Designing a minibinder against a bacterial (d)CMP kinase

The target is a (d)CMP kinase from the bacterial candidate phyla, an enzyme that phosphorylates CMP and dCMP. Its binding site here is built mostly from helices, with a few strand and loop residues among them.

Target sequence: MKKRILTITGFPGSGKSSTAQGVARALGYEYFSAGDLFRKMAAARGLSVEEINFAAERQEEIDREVDRLLVELGKEKSDMVVDSRIAFHWIPDSFKVFLDLDPETAAERTFAHIQKEGRMSQAGSSVREVYEKTLKRKESEIKRYRNLYGIELGDKTRFDLVVDTKANDLERVIGMVLAAYKSWLDAPEQ

Starting design, an 88-residue minibinder: DAEELVDFLADAIDFAVDDPPNLREALDDLVFIRGVLRELVEETDDPEFRRELRKLIRQVDTYIAIVIAEIRRERGDDDDDDDDRRRQ

A model of the two together, with the target as the first chain:
Amino acid sequence: MKKRILTITGFPGSGKSSTAQGVARALGYEYFSAGDLFRKMAAARGLSVEEINFAAERQEEIDREVDRLLVELGKEKSDMVVDSRIAFHWIPDSFKVFLDLDPETAAERTFAHIQKEGRMSQAGSSVREVYEKTLKRKESEIKRYRNLYGIELGDKTRFDLVVDTKANDLERVIGMVLAAYKSWLDAPEQ
Amino acid sequence: DAEELVDFLADAIDFAVDDPPNLREALDDLVFIRGVLRELVEETDDPEFRRELRKLIRQVDTYIAIVIAEIRRERGDDDDDDDDRRRQ
């Protein structure tokens, strides 16, 4: 059953958050980031000290809380854009968008600004280290998500729309998402 | 350009807390990103870019505070514990 919910997935530097915010603004929808979900989970855990004290010691229990919040969000709300790595799995009735960008192009776009000044070259090396750490984290997640959810992270067939963000600028990407979403909403359900 | 860099750093901040492998790694990533943001704030001449970077620093500081609180709860850094080390 289709819901008026979009889930946006993509690697950092793919324009994920800018696209999600632009789409939400254009539709008059609410925007939720992964950080918003993290803050909501932390507030819930802080409000229930007894539950936190009895919670499992492993990261797995924190993961399950975020999953539960995503499932609840997808059941109780509509007219939203959710910007999260795993939301497409937990909100299956959403319009699922994957923003595709190869790491080399992501790096080129991110670092073009930094090359102008010698003082920025040290800051540029630090930003590149953030990028490299993020990439290593992404590569290690394949095994974890397979184990936790049975998901192959490279399986783009799970998504309703895959957008090549190398060939398209931000405004074009937003337009493509909006057009495909409206067509998806109007299409008969199978 | 500057917007793409801000977007990348914003995404990296959210990525650090988006289903991290463990809270210590999330903290290490957030602290590192905070340092990078501070370096960029000090080096830029663009007041709009600086304003966006300071906004990200506030977001990172919020996330760091949350992660530290959660780490403390997992370790039992409060006095309510079943570990007698502090009484000996």

Every structure and outcome here is computed, and none rests on a binding measurement.

The binder presents three helices to the kinase. A script picks the swaps, and each round is compared with the current lead, initially the starting design.

The first round models R73→K in helix 3, and it appears to leave binding unaffected. The arginine has no stable partner, while the lysine lies against target V49. Elsewhere, binder A16 gains a backbone hydrogen bond to target R137 and binder Y63 leaves target G35. These changes seem to count for little, and the starting design stays.

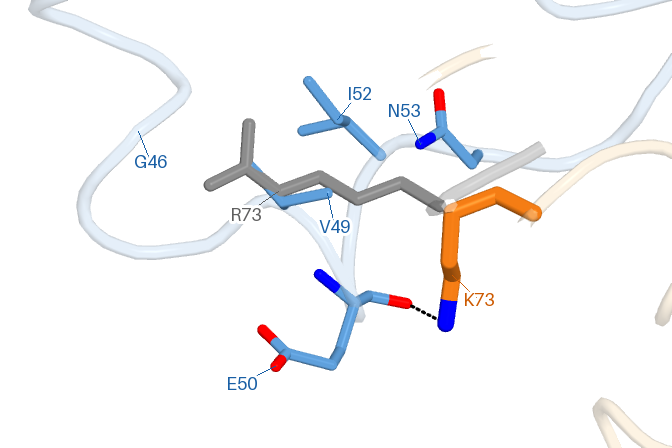
R73→K near target V49, E50 and N53, with the old side chain gray, the new one orange and target residues blue, as in all close-ups. The close-ups each come from a single predicted structure, whose polar contacts are dashed; the text counts only contacts that most of the models share.

With D14→Y, E25→K and E39→D together, predicted affinity falls sharply. In the lead, helix 1 residue D14 sits near the like charge of target D83. On helix 2, E25 has no regular partner and E39 hydrogen-bonds to target S126. A shorter aspartate might miss that serine, but the variant cannot be placed reliably, so the cause is open.

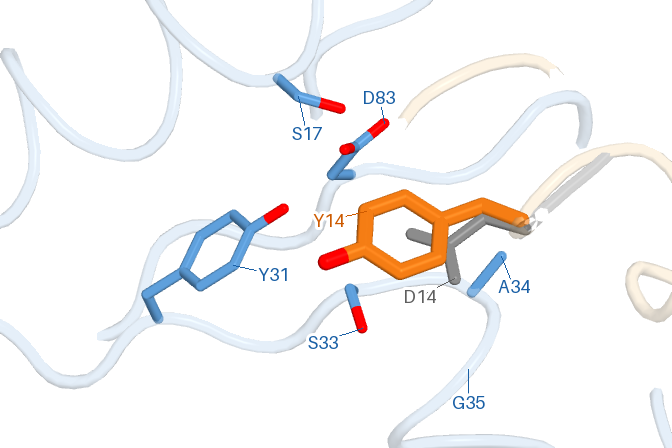
D14→Y near target S17, S33 and D83.

Next come L23→V, E25→W and L40→K, all on helix 2, and computed binding deteriorates. Valine loses the leucine's contact with target I62, while tryptophan finds target R137. The lysine keeps target A123 but gives up M120. Shortening one hydrophobic side chain and charging another may outweigh the tryptophan's gain, though the effects cannot be separated.

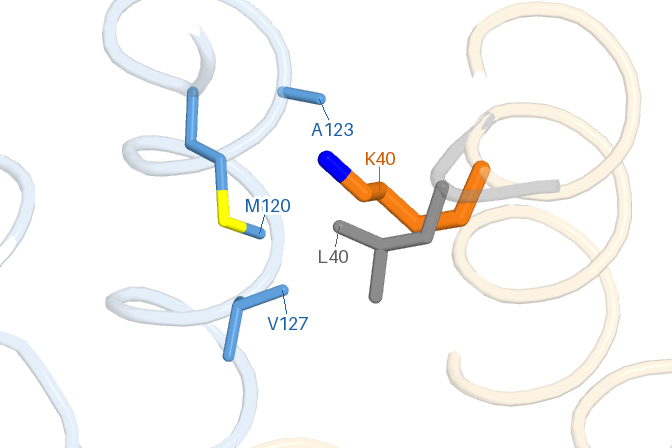
L40→K near target M120, A123 and V127.

Modeling V17→E with E43→D suggests severely impaired binding. Binder V17, on helix 1, normally rests on target F38, and E43, on helix 2, on target M120. A carboxylate is a poor partner for a phenyl ring, and aspartate offers less aliphatic surface than glutamate. Either could matter, but there is no trustworthy pose to check.

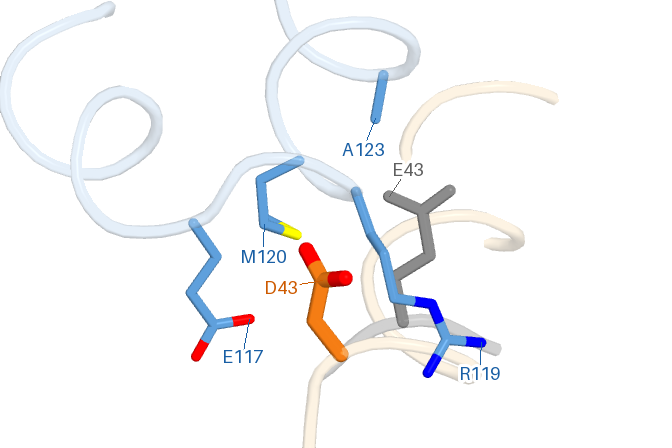
E43→D near target R119, M120 and A123, with the variant overlaid on the earlier design's pose.

After F8→L and D11→N in helix 1, expected affinity decreases. The lead's F8 nestles among target P12, T110, V127, V130 and Y131, while D11 touches target P12 and hydrogen-bonds to S17. Leucine may underfill that largely nonpolar pocket, and asparagine removes a charge beside the phosphate-binding loop. The variant's placement is too uncertain to confirm either idea.

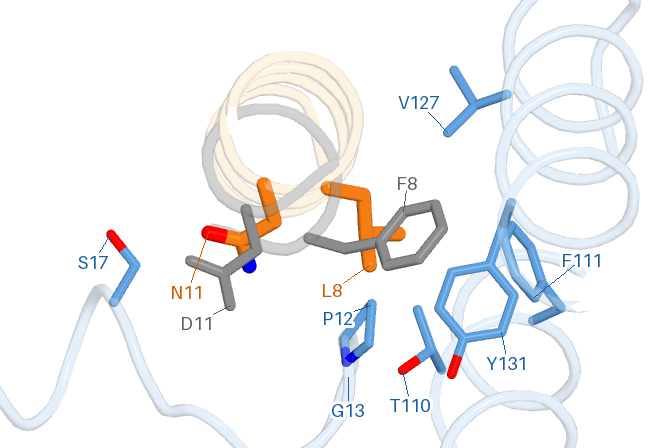
F8→L and D11→N near target P12, S17, T110 and Y131.

The next round pairs D18→E, at the end of helix 1, with D19→F in the following loop, and predicted binding improves. The longer E18 keeps target A34 and R85 and adds packing and a hydrogen bond with S84. Binder D19 had a salt bridge to target R144 and a hydrogen bond to Y145, but lay near the acidic D63. Phenylalanine packs against these same residues and keeps the backbone bond to R144. Trading charge repulsion for ring packing plausibly helps, though E18 may share the credit. Both swaps enter the current lead.

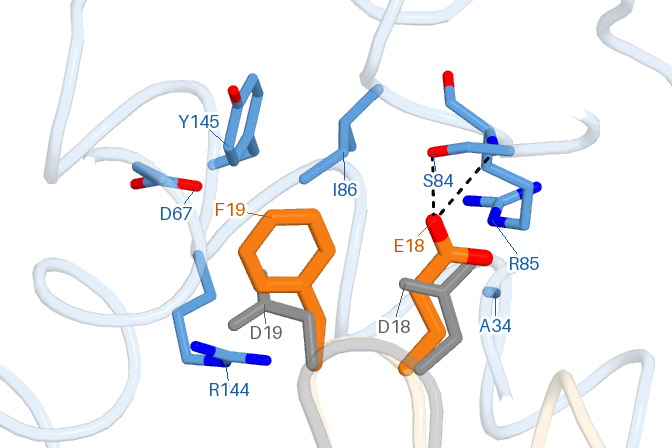
D18→E and D19→F near target S84, R85, R144 and Y145.

F8→S combined with D14→Y appears to weaken binding greatly, and no dependable pose emerges. Serine would leave the pocket between target P12 and Y131 largely empty, consistent with the earlier round that shrank binder F8. However, tyrosine at binder position 14, near target D83, has also featured in a loss before, so neither swap can be blamed alone.

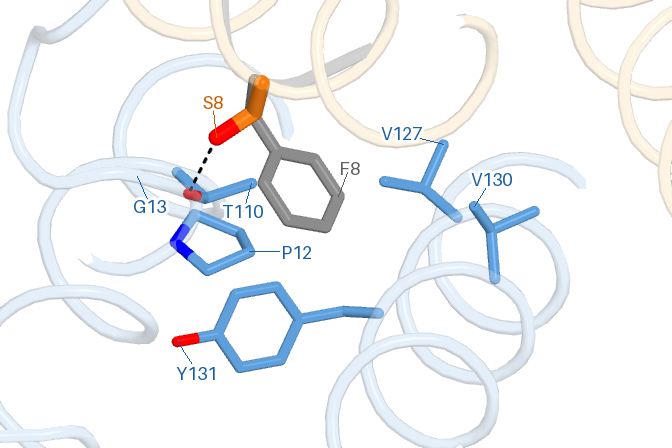
F8→S near target P12, T110, V127 and Y131.

As a result of F32→H and L40→N on helix 2, modeled affinity drops. Histidine keeps target E129 and V130 but loses K133, and asparagine only grazes target A123 and V127, where leucine packed. Binder E25 and D29 gain salt bridges to target R137 and K133, while binder E43 loses its bond to target S121. This face of the helix probably prefers nonpolar side chains.

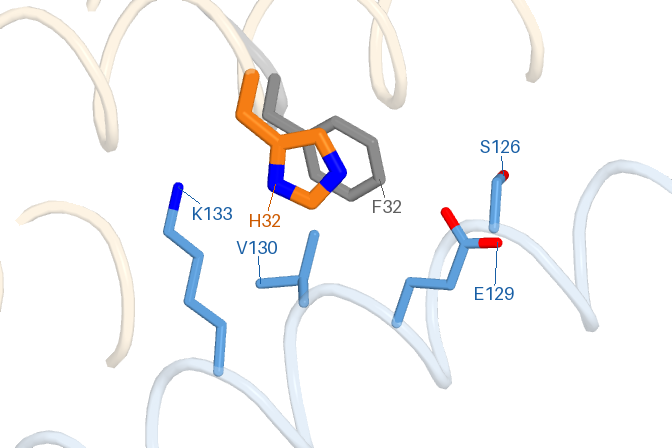
F32→H near target E129, V130 and K133.

With F19→W and P20→I in the loop and I33→W on helix 2, computed binding deteriorates badly. In the lead, the backbones of F19 and P20 both bond to target R144, and I33 rests on target V130. Tryptophans could crowd these spots, and losing proline could loosen the loop, but without a credible pose these remain guesses.

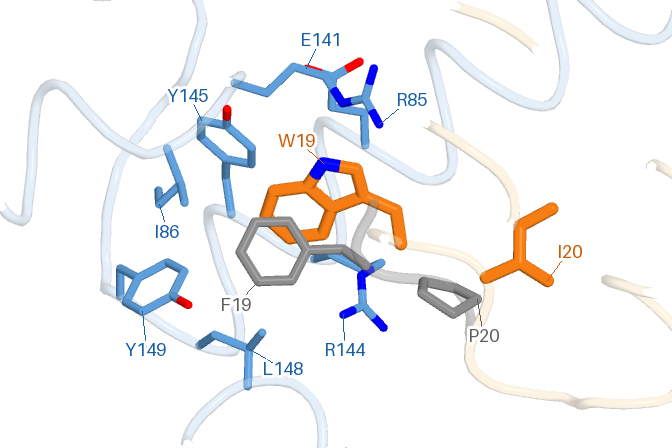
F19→W and P20→I near target E141, R144 and Y145.

The following model carries D1→S, L23→F and T62→E, and it appears to enhance binding. At the N-terminus, serine merely brushes target H113, where aspartate packed and made a backbone hydrogen bond. Binder L23 was only skimming target Q59, whereas phenylalanine reaches the hydrophobic M41 and I62. On helix 3, glutamate replaces an unengaged threonine and forms a salt bridge with target R39. The ring and the ion pair are the likelier contributors, though neither is isolated. All three swaps are carried forward.

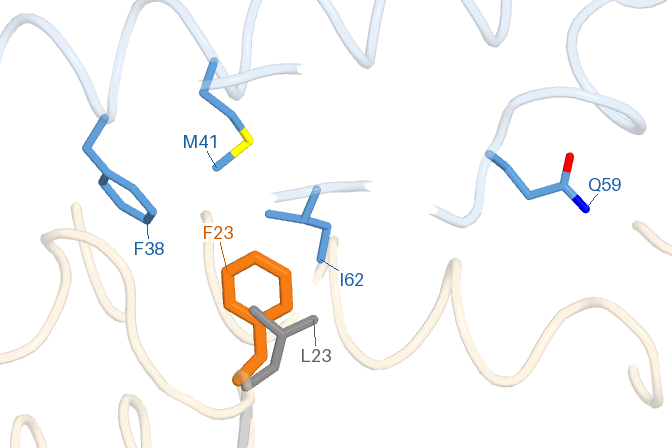
L23→F near target F38, M41 and I62.

F15→D, alone in helix 1, lowers predicted affinity. The ring spans target P12, R85, T134, R137 and K138, whose basic side chains offer long aliphatic stems to pack against. Aspartate makes a salt bridge with R85 but abandons the rest, and binder P21 slips off target R137. Even in these positive surroundings, broad packing seems worth more than an ion pair.

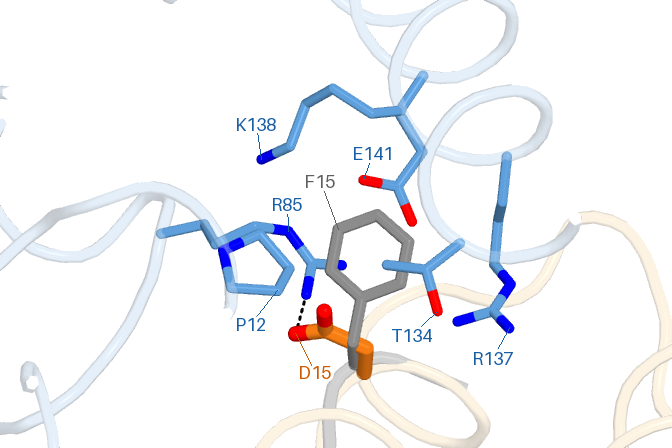
F15→D near target P12, R85, T134 and R137.

With D11→E and Y63→N, modeled binding falls below the current lead. Glutamate reaches into the target's phosphate-binding loop, bonding to the backbone of G13, K16 and S17. On helix 3, asparagine exchanges the tyrosine's packing on target F38 for a hydrogen bond to R39, and binder F19 loses target V66 and I86. Lost hydrophobic contact may matter, but this round cannot tell the swaps apart.

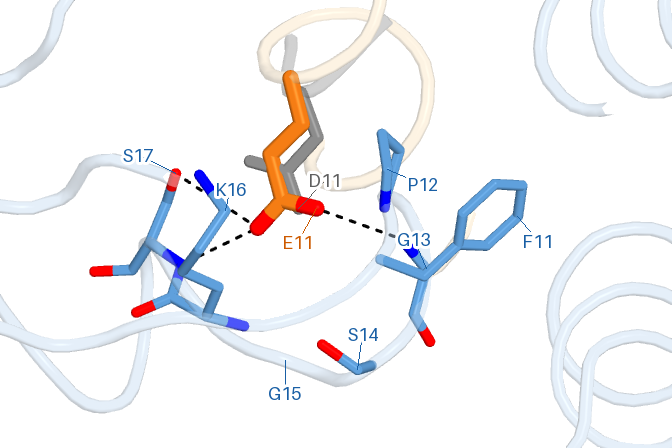
D11→E near target G13, K16 and S17.

Modeled on its own, D7→L in helix 1 appears to impair binding. Aspartate hydrogen-bonds to both the side chain and backbone of target S18. Leucine can do neither and hardly reaches it. Binder E4 picks up a salt bridge to target R109, but binder Y63 comes off target F38. The position seems to need a hydrogen-bond acceptor.

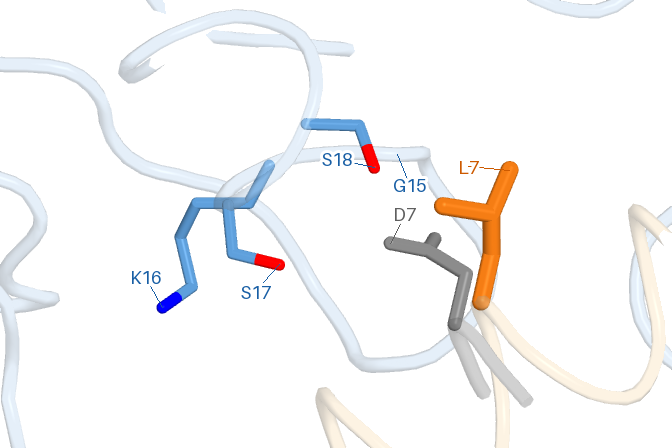
D7→L near target S17 and S18.

Following F23→L, E39→H and E74→Q, expected affinity plunges. Returning to leucine gives up target M41 and I62, and histidine loses the glutamate's packing on target A123 and bond to S126. Position 74, on binder helix 3, stays at the fringe either way. Binder F19 also loses its backbone bond to target R144. The two helix 2 swaps are the natural suspects.

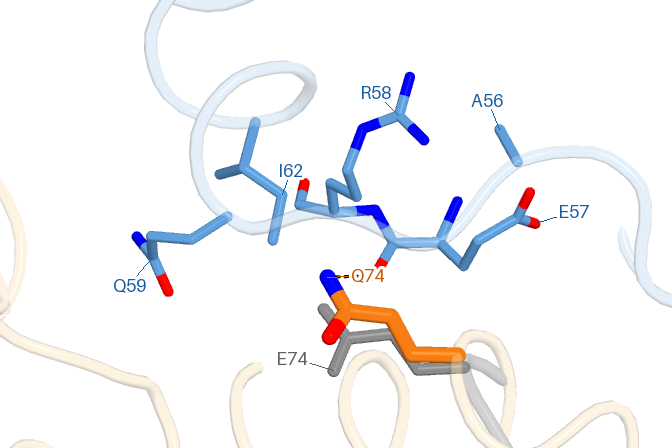
E74→Q near target R58, Q59 and I62.

The single swap V36→A on helix 2 improves predicted binding. Valine touches target S126, V127 and V130, and alanine only S126. Meanwhile binder F19 shifts from target V66 and I86 onto R144. The contacts do not explain the gain, although alanine favors helices and may let this one seat more comfortably. This variant becomes the current lead.

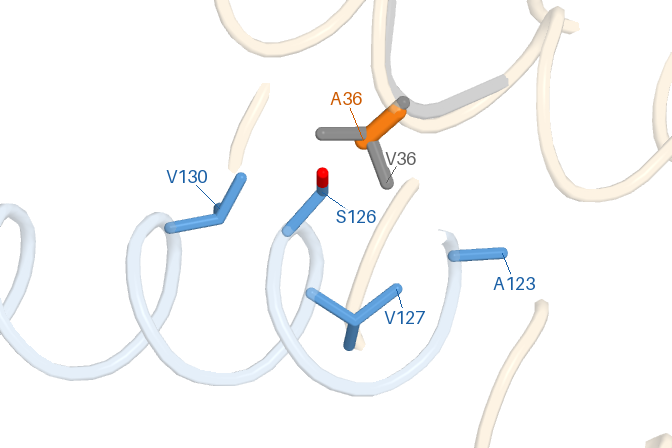
V36→A near target S126, V127 and V130.

When N22→S in the loop joins F32→L on helix 2, binding appears unaffected. Neither residue at position 22 engages the kinase consistently. Leucine loses target S126 but keeps E129, V130 and K133, so a nonpolar side chain here apparently need not be aromatic. The lead is unchanged.

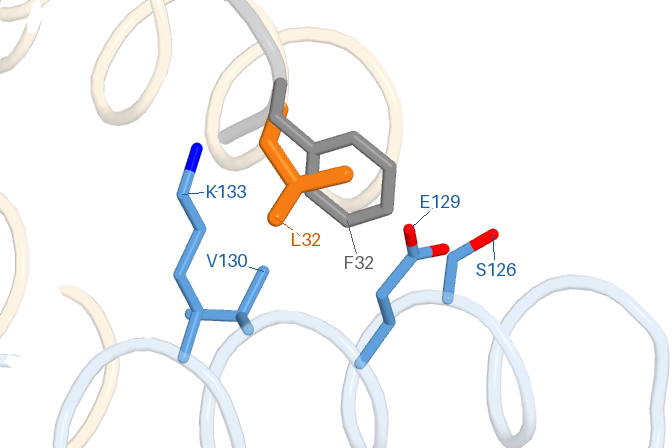
F32→L near target E129, V130 and K133.

As a result of D11→E, this time alone, computed affinity decreases. Aspartate has a salt bridge with target K16 and a hydrogen bond to S17. Glutamate trades these for packing on both and bonds to the backbone of G13, K16 and S17, while binder E18 loses its packing on target S84. The extra length may disturb the fit, so this swap could also have contributed to the earlier loss alongside Y63→N.

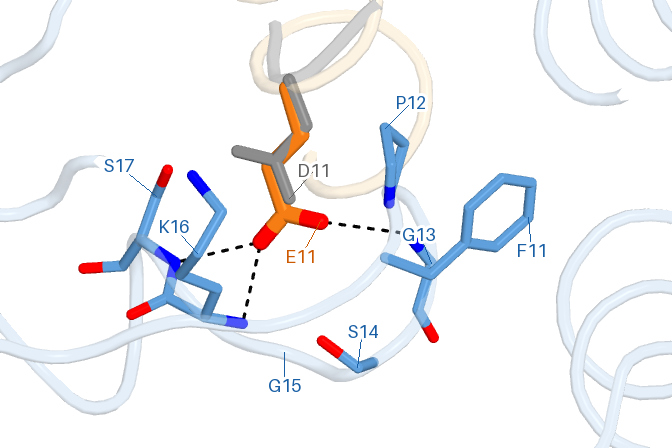
D11→E near target P12, G13, K16 and S17.

The best design overall is the lead carrying D1→S, D18→E, D19→F, L23→F, V36→A and T62→E. It is predicted to bind far better than the start, with a confidently modeled interface.

Final sequence: SAEELVDFLADAIDFAVEFPPNFREALDDLVFIRGALRELVEETDDPEFRRELRKLIRQVDEYIAIVIAEIRRERGDDDDDDDDRRRQ

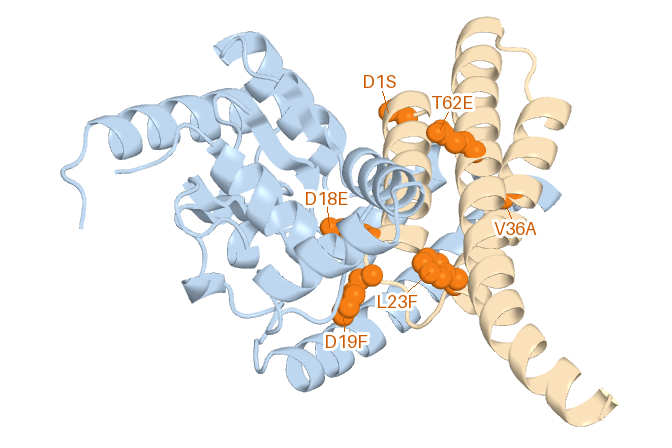
The whole final complex, with the target pale blue, the binder pale orange and side chains that differ from the start as orange spheres.

The predictions favor a binder anchored by aromatic rings, with acids at particular spots. On helix 1, F15 spreads from target P12 to K138, and F8 fills the pocket by target Y131. D7 bonds to target S18, and the short D11 meets target K16 and S17. The evidence is clearest for F15, D7 and D11, each of which was swapped alone.

The models also favor E18 by target S84 and R85, F19 on target R144 and Y145, F23 on target F38 and M41, and E62 opposite target R39, although these arrived in groups. Along the target stretch from A123 to K133, they favor phenylalanine or leucine at binder position 32, alanine at 36, glutamate at 39 and leucine at 40. Binder V17 and Y63 appear worth keeping against target F38, while positions 22 and 73 look tolerant.

The predictions argue against shrinking the anchoring rings, putting polar groups on nonpolar patches, lengthening binder D11 and making binder D7 hydrophobic. Extra hydrogen bonds or salt bridges do not by themselves raise modeled affinity, particularly when packing is given up to make them.